Side-chain requirements for an antibody Fv against a plasmid maintenance killer protein

A binder to this site on the bacterial plasmid maintenance system killer protein has to reconcile two kinds of chemistry. A helical surface displays leucine and phenylalanine, while the neighbouring strands and loops mix nonpolar groups with carboxylates, histidine and exposed backbone. Covering the former shelters hydrocarbon from water, whereas covering the latter also displaces water from polar groups, which then need new partners.

The target sequence is: MRFPGHIQRIALRKLFMLHRAKELQDLRIPPANRLEKLKGGRIGQYSIRINDQWRICFLWHDANAYDIEIVDYH

The starting antibody Fv is: VH: EVQLQQSGPVLVKPGASVKISCKASGYNITTVEMHWVRQSNGKSLEWIGRIIILIDIPSYKHNFKDKASLTVDKSSSTAYMELHSLTSEDSAVYYCARNALDYWGQGTTLTVSS VL: QAVVTQESALTTSPGETVTLTCRSSTGAITTNDHVNWVQEKPDHLFTGLIAGVNNRYPGVPARFSGSLIGDKAALTITGAQTEDEAIYFCALPHGKRLVFGGGTKLTVL

Predicted starting complex, target first:
């Protein structure tokens, strides 16, 4: 199973943002990231949007992203 | 079904390098990260590093920065760990484990002996 | 320099409830630490049990549960079974790394 090529290119850019971020709040820019603290089965995680359907979910600890997962939220 | 299949056991002399493979099936390898862990003396686990597969960026425990190289071949869904300048202290069972350690490979036994 | 500490061994009997603990030298374990619990059965068979405080992976029996107790993370087996005899590791993020505990050998007699 592969992402659509357009989604993959955006995911690459967003993952580099995660890798470079020094603080969680850096990920509020650009606003289209829609940084969100997650609930339920993903409590303790955050997400940023790739688009309306796809997100990158992750933990944030000591200036680093962990457990990074690209998730289809359709 | 998620499976991680590792390459077979390896016996080498000190100073050699080896490359251990971890082939993923049952999911898209690029959606999650891959961790590498070793087990020495039959109990203790030591984290070596992880790779964010889609962007091909590894991170290493400090003492493994010059010992290990983590790579991936996305087209074959295979992650690799190369170990360099081996000594008898590197003898261990080496594992790949995906994401939050939910699925593990079967292990690759590395024996470094003169 | 973080050290993650677990009981080295515990013994229980079938049907009993047993709790394994996991402590960090750097401070209290919280929901933001997202502790992971892993089971090792004989012949190097590793499987993930729980991610974060309490998120059981698919296929993990309901008798396994996670919690935070004081400053520690805990794995509780409610109604232990003979097949639960295994080594249990916790893992915690620290900086850019994961740190494993030393493992708890659980014997079920």

Binder residues are marked HC for the heavy chain or LC for the light chain, and numbering runs sequentially along each chain instead of following an antibody convention. Each round modifies the best design so far, called the reference, and is compared with it. All structures and effects on binding are computed estimates, and none has been measured.

Round 1 introduces HC Ile57Phe, which is predicted to bind far more weakly than the reference. In CDR-H2, the original isoleucine rests against Phe16 and His19 of the target helix. The variant cannot be placed reliably on the target, so its contacts are unknown, but a rigid aromatic ring may be too bulky for this space.

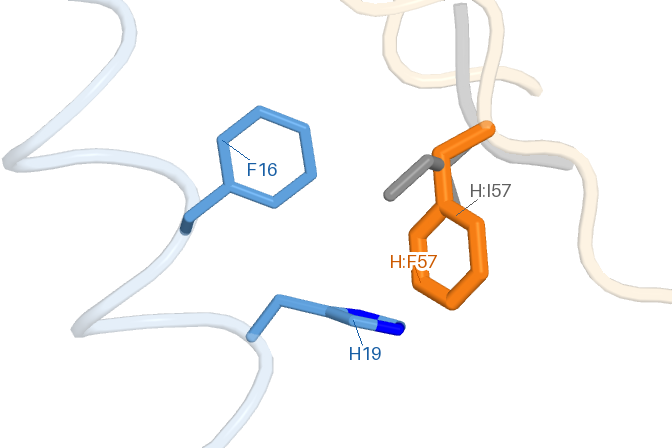
HC Ile57Phe, overlaid on the earlier pose beside target Phe16 and His19, with the old side chain gray, the new one orange and target residues blue. Only one of the repeated predictions is pictured each time, with dashes for its possible hydrogen bonds; the description keeps to bonds found in a majority of the models.

HC Arg50His, in round 2, is expected to make a much poorer binder than the reference. The arginine donates a hydrogen bond to the backbone of target Ala65. Histidine is shorter and mostly uncharged, and plausibly cannot reach that partner, although the modelled complex is too uncertain to confirm this.

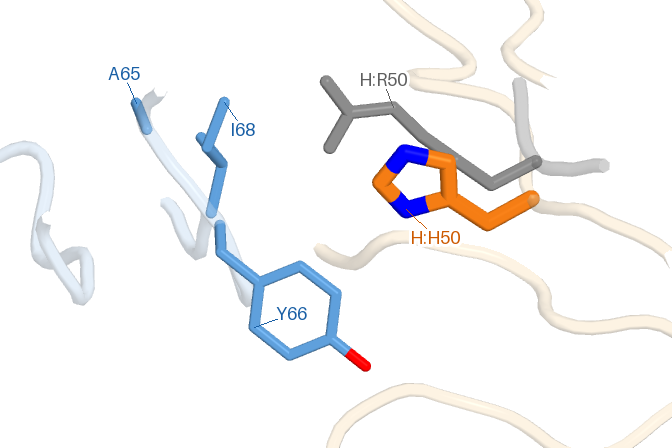
HC Arg50His with target Ala65, Tyr66 and Ile68.

Round 3 tests HC Asn28Ile, and the predicted consequence for complex formation is a gain. In CDR-H1, the asparagine touches target Met1 and hydrogen-bonds to its backbone. Isoleucine gives up that bond but lies against both Met1 and Arg2, while HC Glu33 loses its packing against target Asp67. Broader nonpolar contact seems to be worth more than a hydrogen bond at a chain terminus, where water probably competes well. This variant becomes the reference.

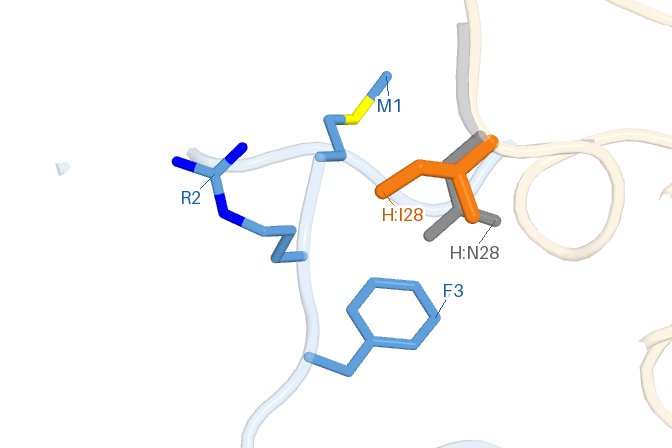
HC Asn28Ile with target Met1, Arg2 and Phe3.

With HC Ile55Leu in round 4, modelled binding deteriorates relative to the reference. Isoleucine spans Leu12, Leu15 and Phe16 of the target helix, whereas leucine no longer reaches Leu12. HC Ile57 also loses contact with target Phe16, and HC Arg50 loses a hydrogen bond to target Asn64. Since the two residues are isomers, the position of the branch appears to matter.

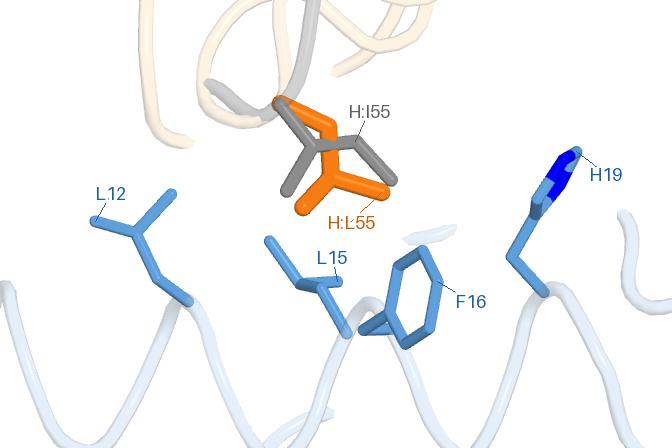
HC Ile55Leu with target Leu12, Leu15, Phe16 and His19.

Judged against the reference, HC Ile28Ala in round 5 confers diminished predicted binding. Alanine still meets target Met1 but falls short of Arg2, which supports the inference that isoleucine helps through the extra surface it covers.

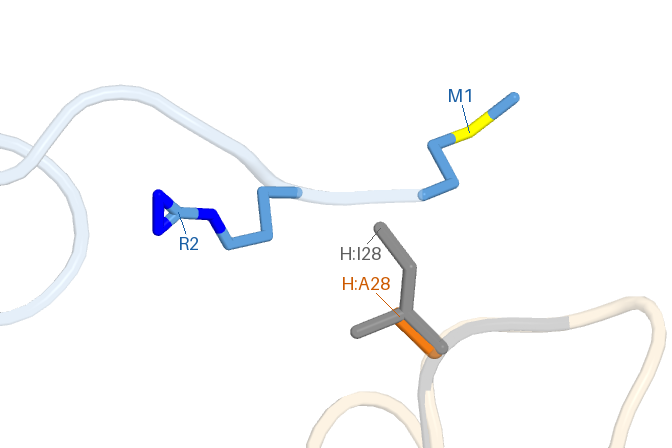
HC Ile28Ala with target Met1 and Arg2.

LC Pro93Ala, in round 6, is expected to bind on a par with the reference. The CDR-L3 proline contacts target His61 and Tyr66, and alanine retains only Tyr66. Elsewhere, LC His34 gains contact with target Tyr66, and HC Glu33 loses its hydrogen bond to the backbone of target Ile68. These changes may offset one another, and proline is kept.

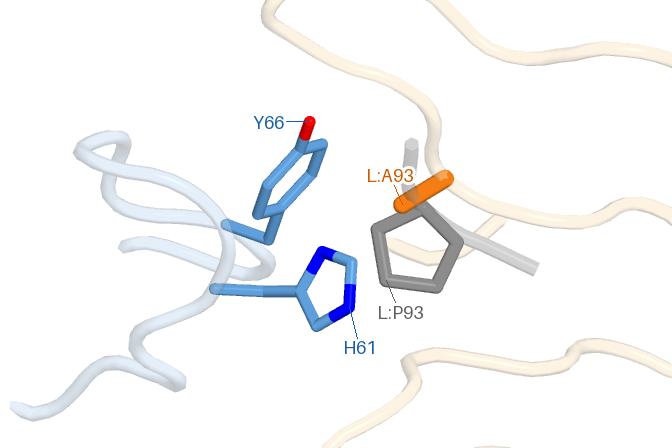
LC Pro93Ala with target His61 and Tyr66.

For HC Ile28Phe in round 7, the computed consequence is a large loss of binding. Isoleucine covers target Met1 and Arg2, but phenylalanine finds no stable partner. The neighbouring contacts also shift: HC Ile29 meets target Phe3 and HC Val32 meets target Ile68 and Ile70, while the main-chain hydrogen bond between HC Thr31 and target Ile70 disappears. Contacts of HC Leu54 with target Ala11 and HC Asn99 with target Asp67 are lost too. The ring apparently unsettles the seating of the loop, so hydrophobicity alone seems insufficient here.

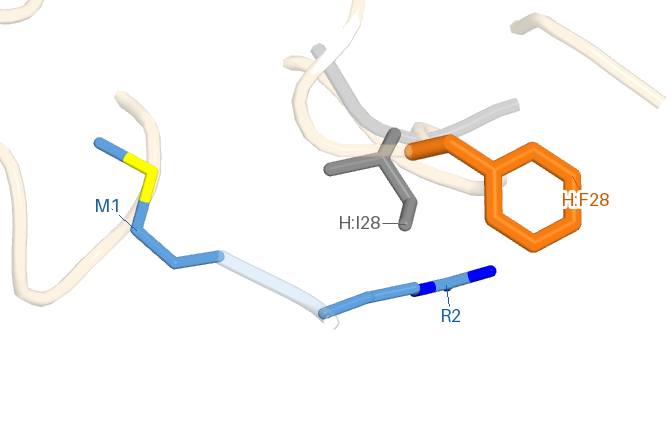
HC Ile28Phe with target Met1 and Arg2.

Round 8 brings HC Ile52Val/Ile57Thr, and predicted binding deteriorates sharply. In the reference, HC Ile52 sits against target Ile68, and HC Ile57 against target Phe16 and His19. The variant yields no dependable binding geometry. Both substitutions remove nonpolar surface and threonine adds a hydroxyl, but their separate effects cannot be resolved.

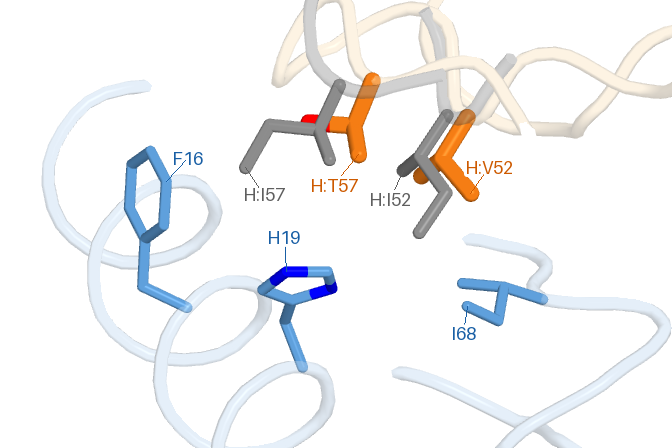
HC Ile52Val/Ile57Thr with target Phe16, His19 and Ile68.

Compared with the reference, HC Ile57Met in round 9 confers weaker modelled binding. Methionine preserves the contacts with target Phe16 and His19, yet HC Arg50 loses its hydrogen bond to target Asn64 and HC Ala100 parts from target Asp67. A flexible, unbranched chain may reach the same partners while holding the interface less firmly than isoleucine does.

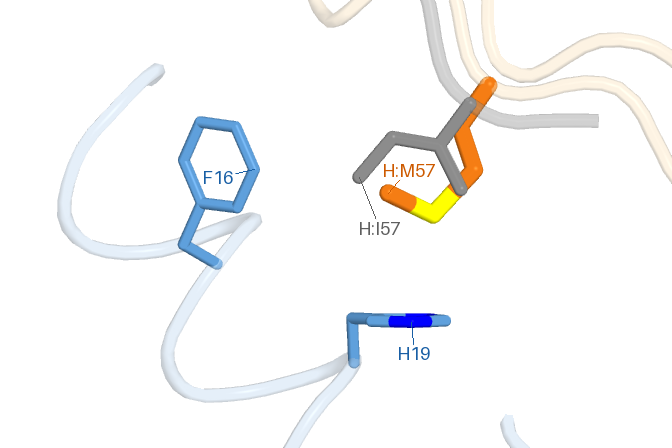
HC Ile57Met with target Phe16 and His19.

HC Thr30Ile/Val32Tyr, in round 10, is expected to make a better binder than the reference. The threonine only grazes target Phe3 and Ile70, whereas isoleucine settles against Phe3 and Gln8. Tyrosine keeps the valine's contact with target Glu69 and adds a hydrogen bond to it, a natural pairing for a hydroxyl and a carboxylate. HC Glu33 gains packing against target Asp67 and Ile68, although the bond from HC Arg50 to target Asn64 is lost. Either substitution could account for the improvement, and both are carried forward.

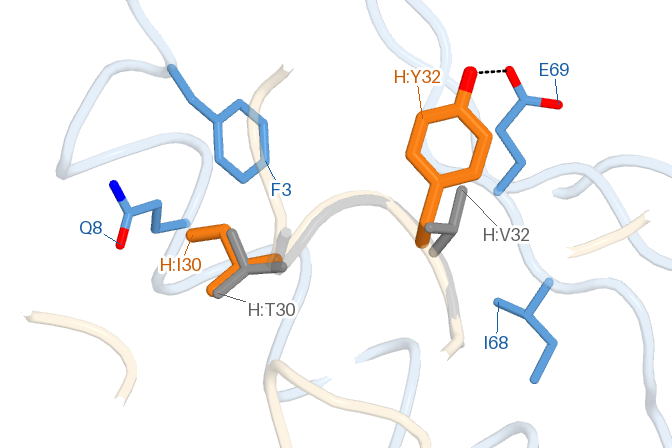
HC Thr30Ile/Val32Tyr with target Phe3, Gln8, Ile68 and Glu69.

Round 11 tests HC Ile55Thr, whose predicted effect on complex formation is a large loss. Threonine retains target Leu12 and Leu15 but gives up Phe16. It shares the β-branching of isoleucine, so the likely costs are its shorter reach and a hydroxyl placed among hydrocarbon side chains.

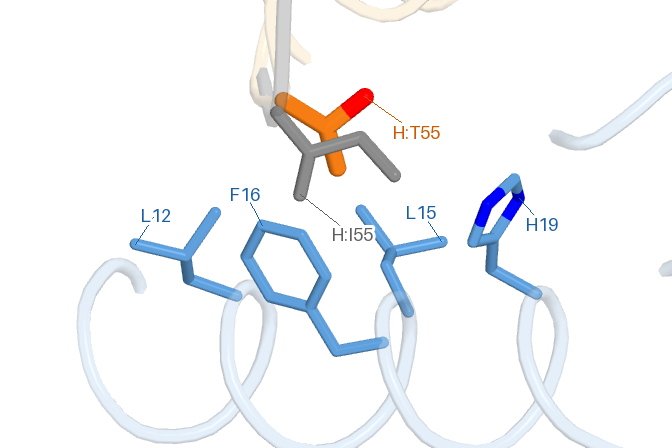
HC Ile55Thr with target Leu12, Leu15, Phe16 and His19.

With HC Tyr27Arg in round 12, computed binding falls far below that of the reference. Neither residue makes lasting contact with the target. Nevertheless, HC Ile28 loses target Met1 and Phe3, and HC Ile30 loses target Gln8, while HC Tyr32 picks up target Ile68 and Ile70, including a hydrogen bond to the latter's backbone. HC Tyr27 may therefore act indirectly, by supporting the shape of CDR-H1.

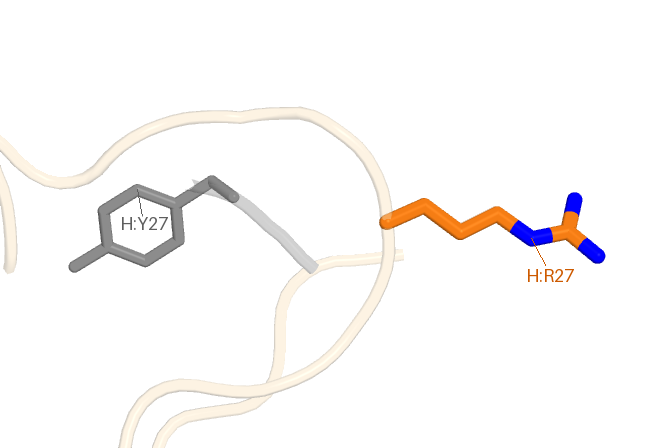
HC Tyr27Arg, with the earlier binder overlaid on the new pose and no target residue near enough to be drawn.

Judged against the reference, LC Pro93Leu in round 13 confers essentially no change in predicted binding. In this reference the proline touches only target Tyr66. Leucine adds packing and a backbone hydrogen bond with target His61, and LC Asn55 meets target Gly41. The contacts do not explain why these additions bring no benefit, and proline again stays.

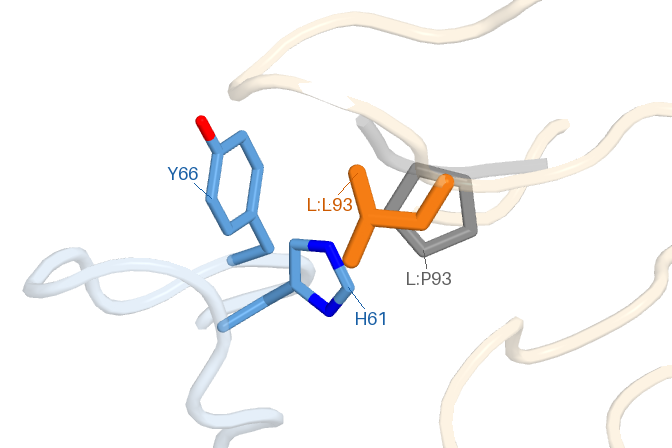
LC Pro93Leu with target His61 and Tyr66.

HC Leu54Arg, in round 14, is expected to make a far poorer binder. The leucine nestles among Ala11, Leu12 and Leu15 of the target helix, and with arginine no trustworthy arrangement of the complex emerges. A long, charged side chain would presumably be costly to bury in this nonpolar patch.

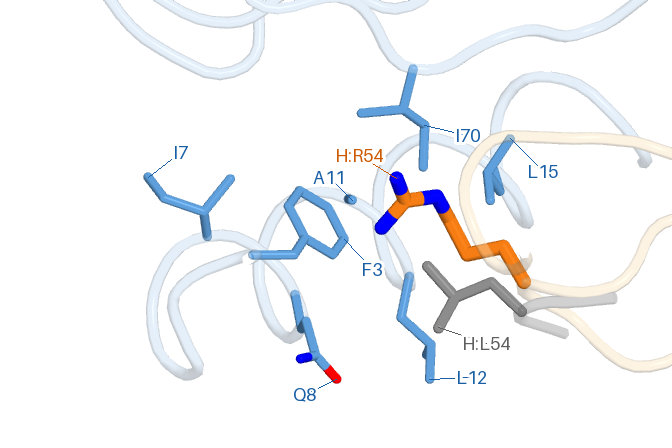
HC Leu54Arg, overlaid on the earlier pose among target residues including Phe3, Ala11, Leu12 and Leu15.

For LC Leu98Trp in round 15, the modelled consequence is a gain in binding. Leucine has no persistent partner on the target, whereas tryptophan lies against target Tyr66 and Asp67. LC Lys96 also gains a backbone hydrogen bond with target Tyr66. The broad indole ring probably fills a gap that leucine cannot span, and the substitution joins the reference.

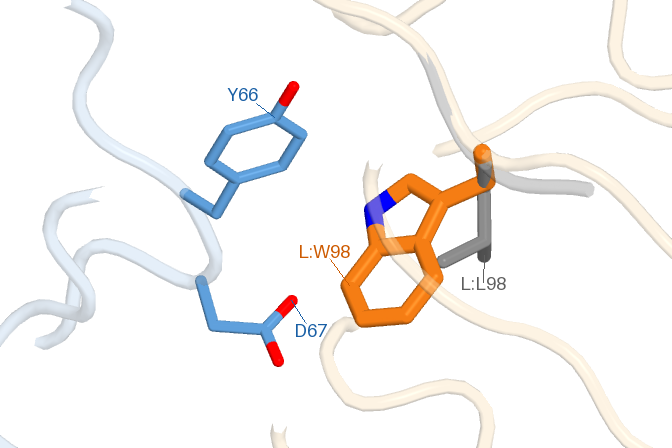
LC Leu98Trp with target Tyr66 and Asp67.

With HC Thr31Ile/LC Gly95Lys in round 16, predicted binding holds steady. Isoleucine reproduces the threonine's contacts with target Phe3 and Ile70, including the main-chain hydrogen bond to Ile70, which needs no side-chain hydroxyl. Lysine forfeits the glycine's backbone hydrogen bond with target Asp62 and merely brushes Asp62 and Tyr66, while HC Ile28 loses target Phe3. The two substitutions may each be neutral or may cancel, and neither is retained.

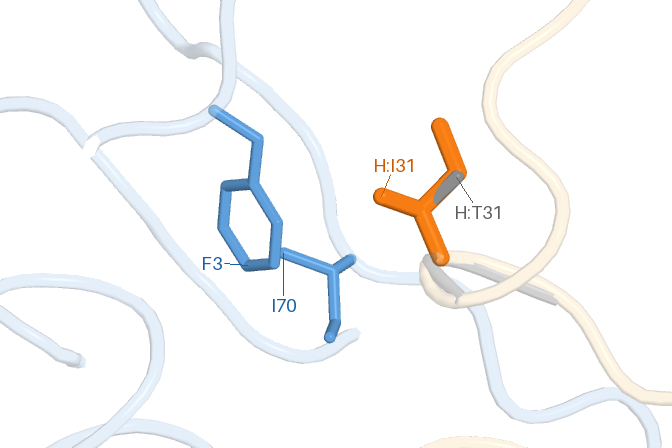
HC Thr31Ile with target Phe3 and Ile70.

Relative to the reference, LC Arg97Ala in round 17 confers improved predicted binding. Arginine makes only glancing contact with target Tyr66, whereas alanine forms a backbone hydrogen bond with it, and LC His34 gains contact with target Gln45. Removing a long, little-used side chain may let the CDR-L3 main chain approach more closely. The substitution is kept.

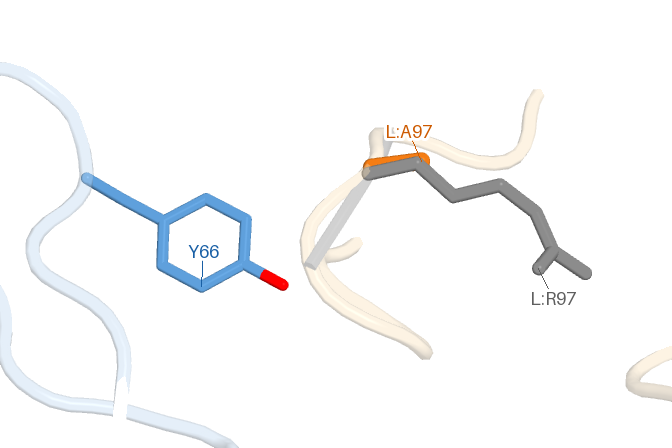
LC Arg97Ala with target Tyr66.

The best design overall thus carries HC Asn28Ile/Thr30Ile/Val32Tyr and LC Arg97Ala/Leu98Trp. It is predicted to bind far better than the starting Fv, and its interface is modelled with confidence.

Its sequence is: VH: EVQLQQSGPVLVKPGASVKISCKASGYIIITYEMHWVRQSNGKSLEWIGRIIILIDIPSYKHNFKDKASLTVDKSSSTAYMELHSLTSEDSAVYYCARNALDYWGQGTTLTVSS VL: QAVVTQESALTTSPGETVTLTCRSSTGAITTNDHVNWVQEKPDHLFTGLIAGVNNRYPGVPARFSGSLIGDKAALTITGAQTEDEAIYFCALPHGKAWVFGGGTKLTVL

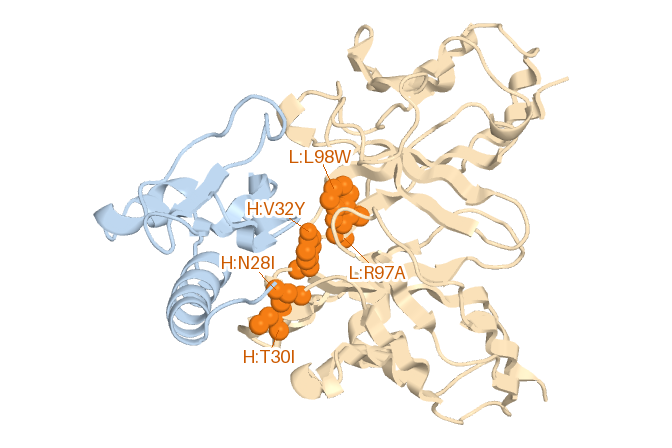
The whole final complex, with the target pale blue, the binder pale orange and the side chains that differ from the start as orange spheres.

Against the target helix, the predictions favor closely fitted aliphatic side chains in CDR-H2, with HC Leu54, Ile55 and Ile57 covering the face from target Ala11 to His19. Beside them, HC Ile52 rests on target Ile68, and HC Arg50 supplies a long hydrogen-bond donor for the backbone of target Ala65. In CDR-H1, they favor isoleucine at HC 28 against the target's N-terminus and, as a pair, HC Ile30 against target Phe3 and Gln8 with HC Tyr32 bonded to target Glu69. The main chain at HC 31 pairs with target Ile70 whether it bears threonine or isoleucine. Around target Tyr66, the preference is for a large aromatic residue at LC 98 next to a small one at LC 97, while LC 93 accepts proline, alanine or leucine.

The same predictions argue against charge or polarity facing the nonpolar helix, altered branching at HC 55 or 57, and phenylalanine at HC 28 or 57. They also disfavor shortening HC 28 to alanine or HC 50 to histidine, and replacing HC Tyr27 with arginine even though it lies outside the contact surface. Added bulk is expected to help where it fits an open space and leaves the surrounding loop seated on the target.